# Side-chain choices in a minibinder for a YcnI-like protein

How can a small helical protein grip a surface of strands and loops, where nonpolar side chains lie among charges and exposed backbone? It must cover greasy patches while compensating any polar groups it strips of water. Here that surface belongs to a YcnI-like domain-containing protein from Rhodospirillales.

Target sequence: MPRRFPVAAGCAILISGLMGAPASAHVVLDTREAPAGSYFKGLFRIGHGCGTSPTVRVTVQIPSGILSVRPQPKAGWTIDIRKKTLPEPVAGPHGKTVTEVVSEIVWDGGSLPNEHFDEFALQMKLPDAADGGVLIFPVIQDCVQGTRAWVEVPTPGQSRRDLTSPAPILTLTANPQAHKH

Starting binder, 74 residues: MSEEELEAMVYFAKEYMPAGPGRAFYDLYERWRRGERLSEAEEERLVRLGKFVAEYFRTAQRLVRRYEGKRWPR

The two are predicted to dock like this:
């Protein structure tokens, strides 16, 4: 009995369909998914300079839905924590009212050679987005020569893999238990 | 701001600000857009939230302004 061929295009498409961004070229979070409402350690990975120029400043913009964030001390870098007033007070952890949030964290004055990689760490409480969602963390990478701005987000119908310099993202998974512990 | 920029900003808040002021802005904006009559306090709140979202949105779009008006919802 003659046998029909399997759909070989399906297997090739699946392999090629995961040809997302070359992670080593982009600034990305090491872990890109986490439950909403959880405590999360974000590691922003930088694997290249600006061209071949060393990185000397890294600025991470913090989504305003994050009410608690602290950078890890990093030898060789000075850390600046910049804050912004919220447009209205919100309830924060432990029933405290929050009127001010960290808006940016800057690691400055170090030198990360193009041939090395490093990670820049933030500890944060993720927001209680019960239905999940996507957070973006725009990053400005300043080098001895040049600047790379990892700030692009897709427009409707655009794939992230088509972006030259996408902003790092964190996908919040839905978490019914994020309401309370 | 132009109508196109406003629509792009609302899309941005919807997709990339799932909590905090961006979510509050989006929820209140949608009530207004659907024709609900907002109180004076709610209108003042909408403006205040919108200014905050606009600042964050414009910072995020600065290096992608080549897409502005062509790739955003309008």
């Amino acid at each position: 009995m003659p046998r029909r061929f399997p759909v070989a295009a399906g297997c090739a498409i699946l392999i090629s369909g995961l040809m997302g961004a070359p992670a080593s070229a982009h600034v990305v979070l090491d872990t890109r998914e986490a439950p909403a409402g959880s405590y999360f350690k974000g590691l922003f990975r930088i694997g290249h300079g600006c061209g071949t120029s060393p990185t000397v400043r890294v600025t991470v913009q913090i989504p305003s839905g994050i009410l608690s964030v602290r950078p890890q001390p990093k030898a060789g870098w000075t850390i600046d924590i910049r804050k912004k007033t919220l447009p209205e007070p919100v309830a924060g952890p432990h029933g405290k009212t929050v009127t001010e949030v960290v808006s940016e964290i800057v690691w400055d004055g170090g030198s990360l050679p193009n041939e090395h990689f490093d990670e820049f760490a933030l500890q944060m409480k993720l927001p209680d987005a019960a239905d999940g969602g996507v957070l973006i963390f725009p990053v400005i990478q300043d080098c001895v020569q040049g600047t790379r701005a990892w700030v692009e987000v897709p427009t409707p119908g655009q794939s992230r893999r088509d972006l030259t310099s996408p902003a790092p993202i964190l996908t919040l998974t839905a978490n019914p238990q994020a309401h309370k512990h | 701001m132009s109508e196109e920029e406003l629509e792009a900003m609302v899309y941005f808040a919807k997709e990339y600000m799932p909590a905090g002021p961006g979510r509050a802005f989006y929820d209140l904006y949608e009530r207004w857009r659907r024709g609900e009559r907002l109180s004076e306090a709610e209108e003042e709140r909408l403006v205040r939230l919108g200014k905050f979202v606009a600042e964050y949105f414009r910072t995020a779009q600065r290096l992608v302004r080549r897409y502005e008006g062509k790739r955003w919802p309008r």

Every structure and binding outcome here comes from computation, not experiment. Each round mutates the parent sequence, meaning the best design so far.

## Round 1: R66V

What happens when valine replaces Arg66 in the binder's third helix?

Result: Predicted binding is essentially unchanged, so the parent sequence stays. The binder shifts, but neither side chain holds a lasting contact with the target.

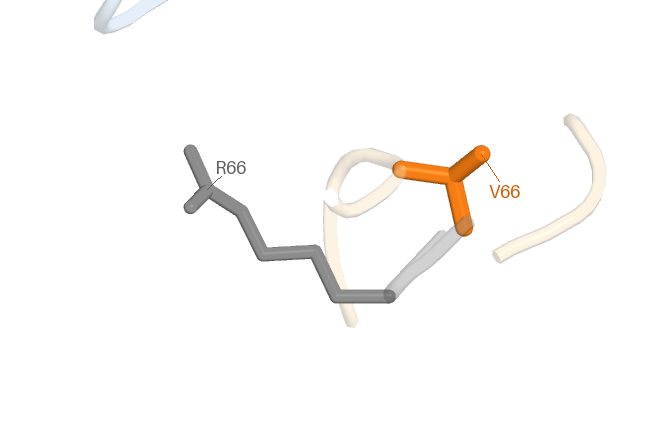
R66V, with the old binder overlaid on the new pose and no target residue near enough to draw; close-ups show old side chains gray, new ones orange and target residues blue. The close-ups each come from a single predicted structure, whose polar contacts are dashed; some don't hold up in repeat predictions, and the text doesn't count them.

## Round 2: R45H/L63M

How does the third helix fare with histidine at 45 and methionine at 63?

Result: The pair is predicted to impair binding severely and is dropped. Binder Arg45 forms a salt bridge with target Glu88, whereas histidine offers a hydrogen bond and packing. Met63 keeps leucine's contact with target Val151 and adds Ile140. Losing the charge pair may be costly, though neither mutation is tested alone.

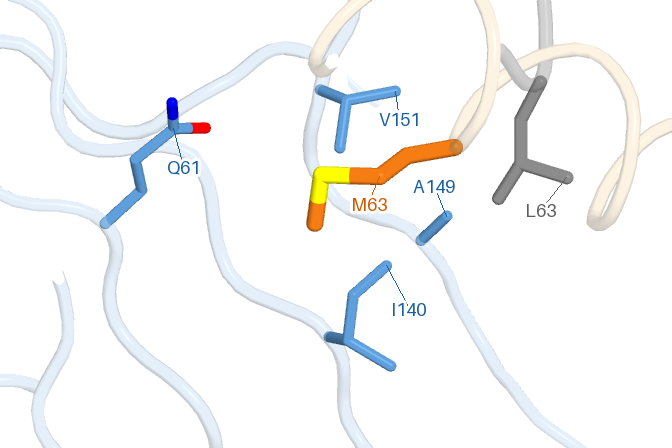
L63M beside target Gln61, Ile140, Ala149 and Val151.

## Round 3: P18M/R71Q

What if binder loop residues Pro18 and Arg71 become methionine and glutamine?

Result: Predicted binding is greatly impaired, and the parent sequence stands. Pro18 lies against target Gly133, Val134 and Leu135; methionine retains only Gly133. Position 71 has no stable partner either way, suggesting that the loss comes from removing proline's compact, rigid ring.

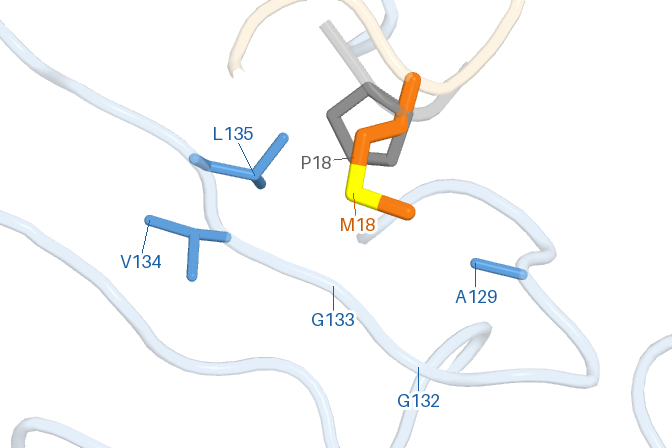
P18M near target Gly133, Val134 and Leu135.

## Round 4: A60Y

What follows from enlarging Ala60, in the binder's third helix, to tyrosine?

Result: A60Y is predicted to improve binding and joins the parent sequence. Alanine only grazes target Val151, while tyrosine hydrogen-bonds to the backbone of Val151 and Val153. Reaching these polar groups apparently outweighs some packing lost elsewhere as the binder moves.

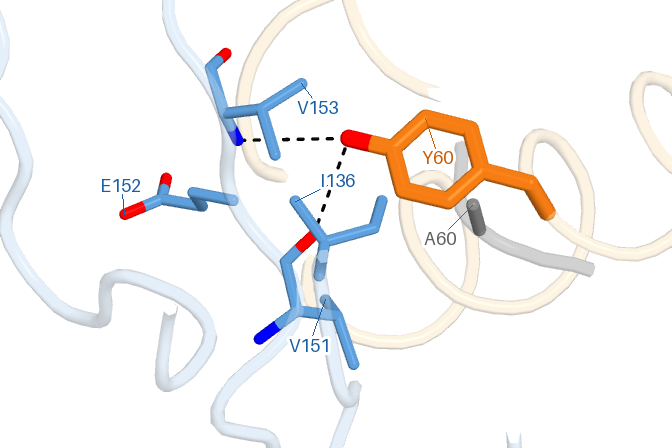
A60Y with target Ile136, Val151, Glu152 and Val153.

## Round 5: Y16R/E68L

How does the binder respond to arginine at 16, in its first helix, and leucine at 68?

Result: These mutations are predicted to impair binding sharply, so neither is kept. Like Tyr16, arginine rests on target Ile136 and Val153, but its backbone hydrogen bond goes to Val151 instead of Pro154. Binder Leu68 gains contact with target Val151 and Glu152, while binder Phe12 and Pro18 lose packing. That disruption around position 16 may explain the decline.

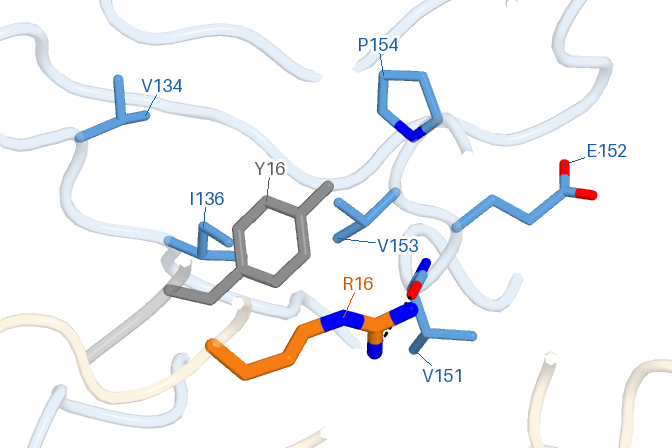
Y16R among target Ile136, Val151, Val153 and Pro154.

## Round 6: W72V

Does shrinking Trp72 to valine in the binder's tail matter?

Result: Modelled binding holds level, and Trp72 stays. Tryptophan has no persistent partner here and valine merely brushes target Arg148, so little seems to be at stake.

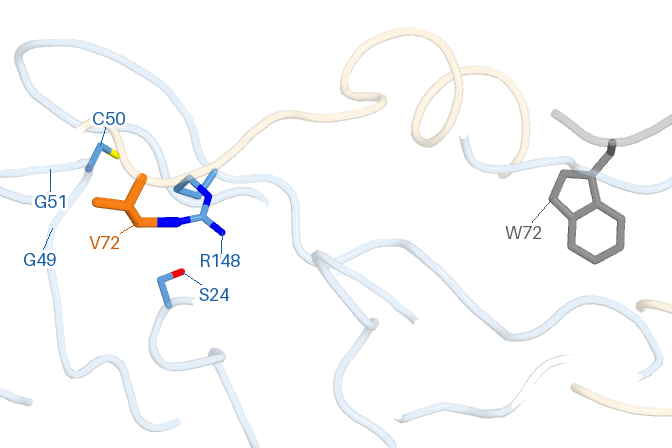
W72V, overlaid on the new pose, near target Cys50, Gly51 and Arg148.

## Round 7: Y16K/G20Q

What do lysine at binder position 16 and glutamine at loop position 20 bring?

Result: They are predicted to impair binding heavily and are discarded. In the parent sequence, Tyr16 engages target Ile136, Val153 and Pro154, and binder Gly20 skims target Gly65. The variant cannot be placed reliably, so its contacts are unknown. Losing the aromatic ring or glycine's backbone freedom could be responsible.

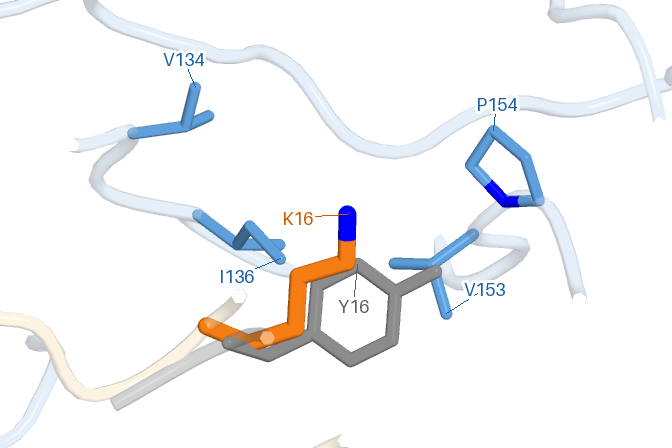
Y16K with target Val134, Ile136, Val153 and Pro154.

## Round 8: Y56E/Y60R

What if two third-helix tyrosines become glutamate and arginine?

Result: Together they are predicted to improve binding, and both are carried forward. Binder Tyr56 hardly reaches target Pro63, whereas glutamate forms a salt bridge with target Lys84. Arg60 gives up tyrosine's backbone hydrogen bonds for glancing contacts, while binder Tyr16, Leu49 and Leu63 gain packing. The new charge pair is a plausible cause, but the two mutations' effects cannot be separated.

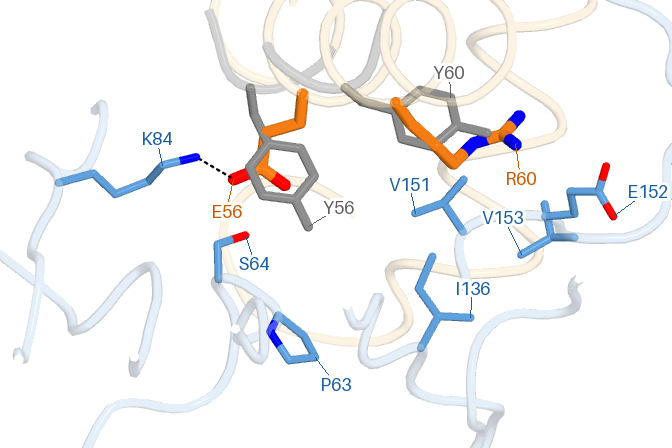
Y56E/Y60R with target Pro63, Lys84, Val151 and Val153.

## Round 9: E3R

What does reversing a charge early in the first helix do?

Result: The prediction scarcely moves, and the parent sequence is retained. Neither glutamate nor arginine at binder position 3 settles against the target, which probably explains the tolerance.

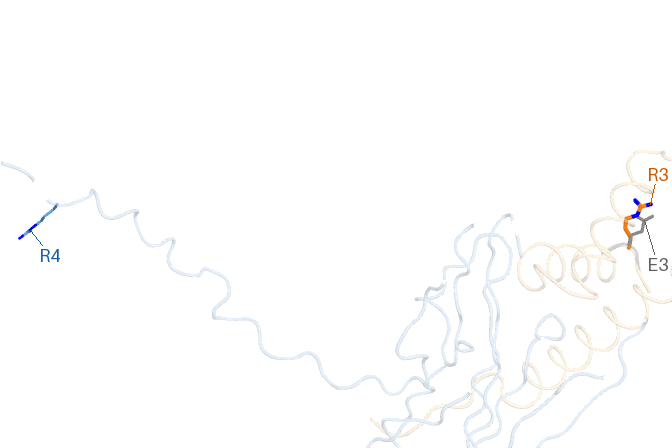
E3R and target Arg4.

## Round 10: Y11F/W72R

How does the binder fare without the Tyr11 hydroxyl and with arginine at 72?

Result: Expected binding is about the same, so neither mutation is adopted. Phenylalanine preserves tyrosine's packing against target Thr155 and Pro156. Binder Trp72 now lies against target Cys50, Gly51, Gly146 and Arg148; arginine loses those contacts, which suggests they contribute little.

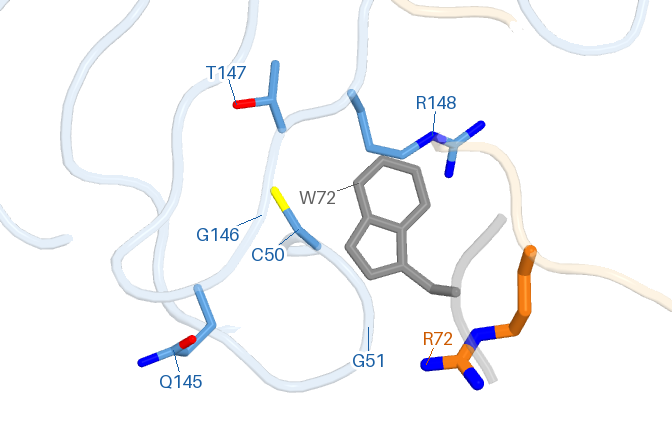
W72R near target Cys50, Gly51, Gly146 and Arg148.

## Round 11: R48N/Q61Y

What comes of placing asparagine at 48 and tyrosine at 61 in the third helix?

Result: The pair is predicted to be neutral and is left behind. Binder Arg48 pairs with target Glu88 and hydrogen-bonds to the Pro87 backbone; asparagine only grazes that proline. Tyr61, unlike the glutamine it replaces, meets target Ile136, Pro138 and Val153. Gains and losses may cancel as the interface rearranges.

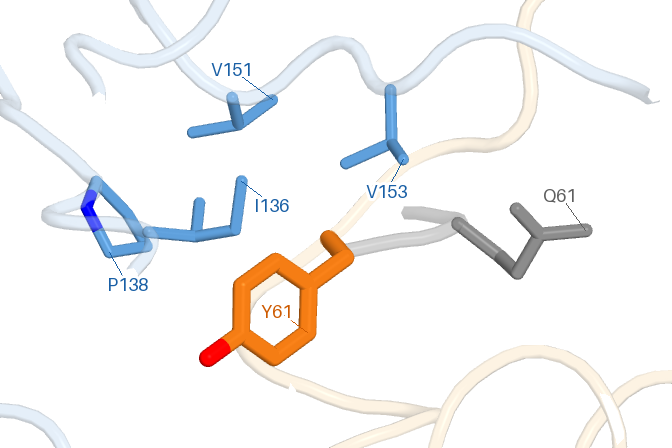
Binder Q61Y, overlaid on the new pose, with target Ile136, Pro138, Val151 and Val153.

## Round 12: Y67W/R74Y

What is the effect of tryptophan at binder position 67 and tyrosine at the C-terminus?

Result: The combination is predicted to impair binding and is set aside. Either ring at 67 sits on target Thr147 and Ala149, and position 74 remains unengaged. Binder Trp72 leaves target Arg148, but the contacts do not clearly explain the decline.

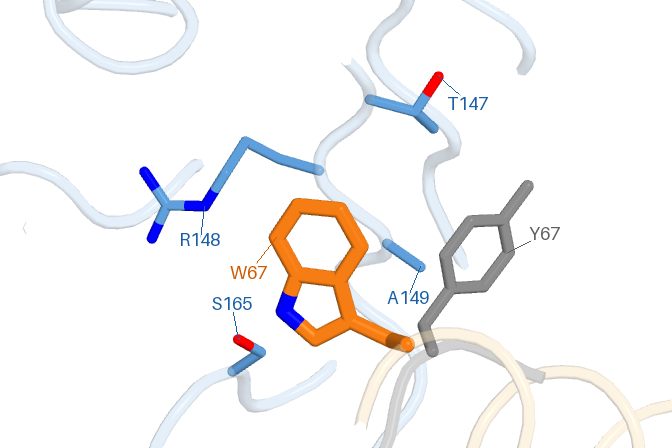
Y67W beside target Thr147, Arg148, Ala149 and Ser165.

## Round 13: M1Y/F57M

What if binder Met1 becomes tyrosine and Phe57, in the third helix, becomes methionine?

Result: A large impairment of binding is predicted, so the parent sequence remains. Neither position steadily touches the target before or after, yet binder Phe12 loses target Ile136 and binder Tyr16 loses target Val134. Phe57 might support the binder's own fold, although the contacts cannot establish this.

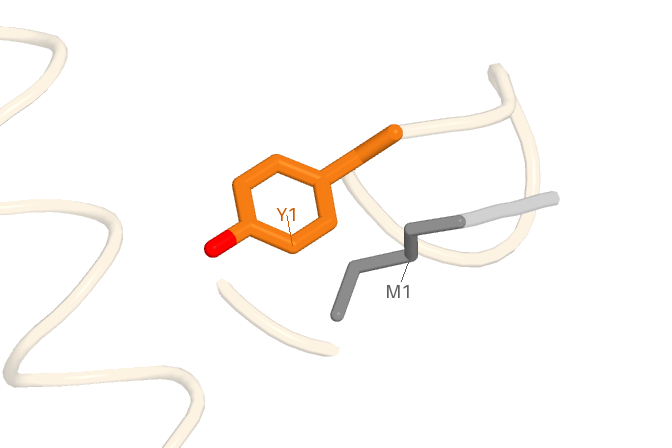
M1Y, overlaid on the new pose, with no target residue near enough to draw.

## Round 14: E4W

Does a bulky aromatic in place of the binder's Glu4 make a difference?

Result: Computed binding stays much as it was, and Glu4 is kept. This first-helix position finds no lasting partner with either residue, so the ring presumably has no target surface to cover.

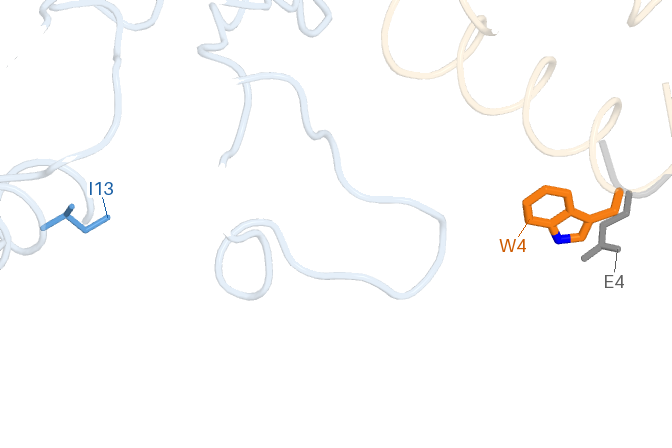
E4W and target Ile13.

## Round 15: Y67Q/R71I

How do glutamine at 67 and isoleucine at 71 suit the binder?

Result: No appreciable change in binding is predicted, and neither is retained. Tyr67 covers target Thr147 and Ala149; glutamine still touches Ala149 and hydrogen-bonds to its backbone and to target Ser165, perhaps compensating for the ring. Position 71 loses only a faint contact with target Thr164.

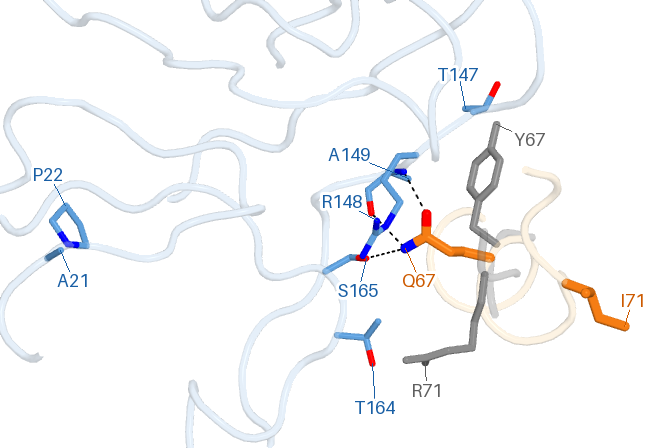
Y67Q/R71I with target Thr147, Ala149, Thr164 and Ser165.

## Round 16: R60H/E68T

What happens with histidine at 60 and threonine at 68 in the third helix?

Result: This pair is predicted to improve binding and enters the parent sequence. His60 settles onto target Val153, which arginine only brushed. Binder Thr68 rests against target Glu152, whereas glutamate had no stable partner. Closer packing and removal of a negative charge near Glu152 may both help, but neither effect is isolated.

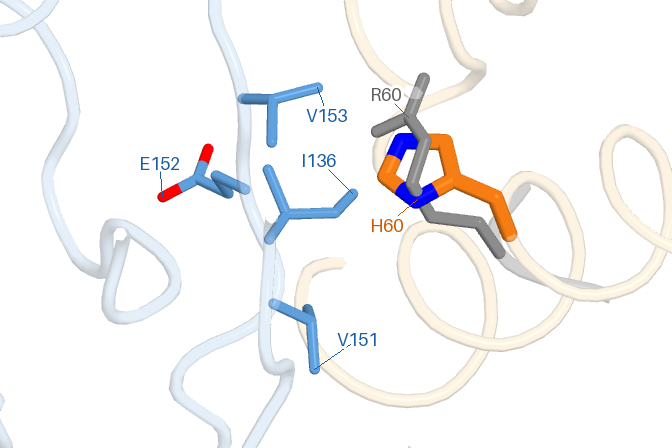
R60H with target Ile136, Val151, Glu152 and Val153.

## The best design: Y56E/A60H/E68T

The round 16 variant ranks highest, with a confidently modelled interface and far better predicted binding than the start.

Its sequence: MSEEELEAMVYFAKEYMPAGPGRAFYDLYERWRRGERLSEAEEERLVRLGKFVAEEFRTHQRLVRRYTGKRWPR

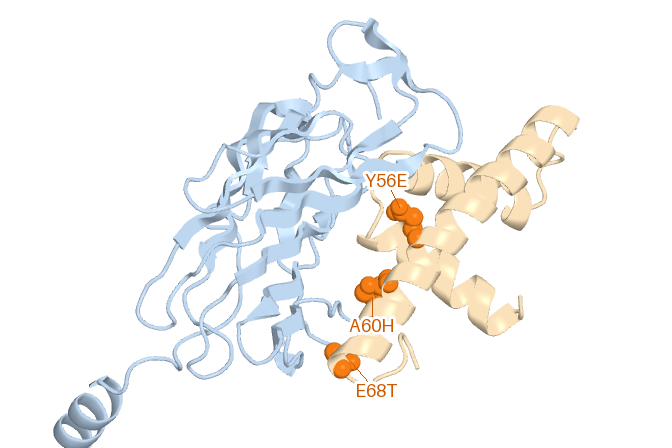
The whole complex, with the target pale blue, the binder pale orange and side chains that differ from the start as orange spheres.

## What this target wants

The predictions favor rings along the binder's first helix and adjoining loop: Tyr11 on target Thr155 and Pro156, Phe12 and Tyr16 on target Ile136, and Pro18 against target Gly133 to Leu135. Binder Pro21 and Phe52 cover another patch, around target Leu86 and Pro87.

They also favor complementary charges, with binder Arg45 facing target Glu88 and binder Glu56 facing target Lys84. At binder position 60, the preference appears to be for a side chain that reaches the target's Val151 to Val153 loop, with histidine in the best design, accompanied by a small, neutral residue at 68. Position 67 accommodates tyrosine or glutamine.

The predictions argue against long, positively charged residues at binder position 16 and against replacing Pro18, Arg45 or Phe57, although each warning rests on paired mutations. Changes at binder positions 3, 4, 66 and 72 offer little predicted gain.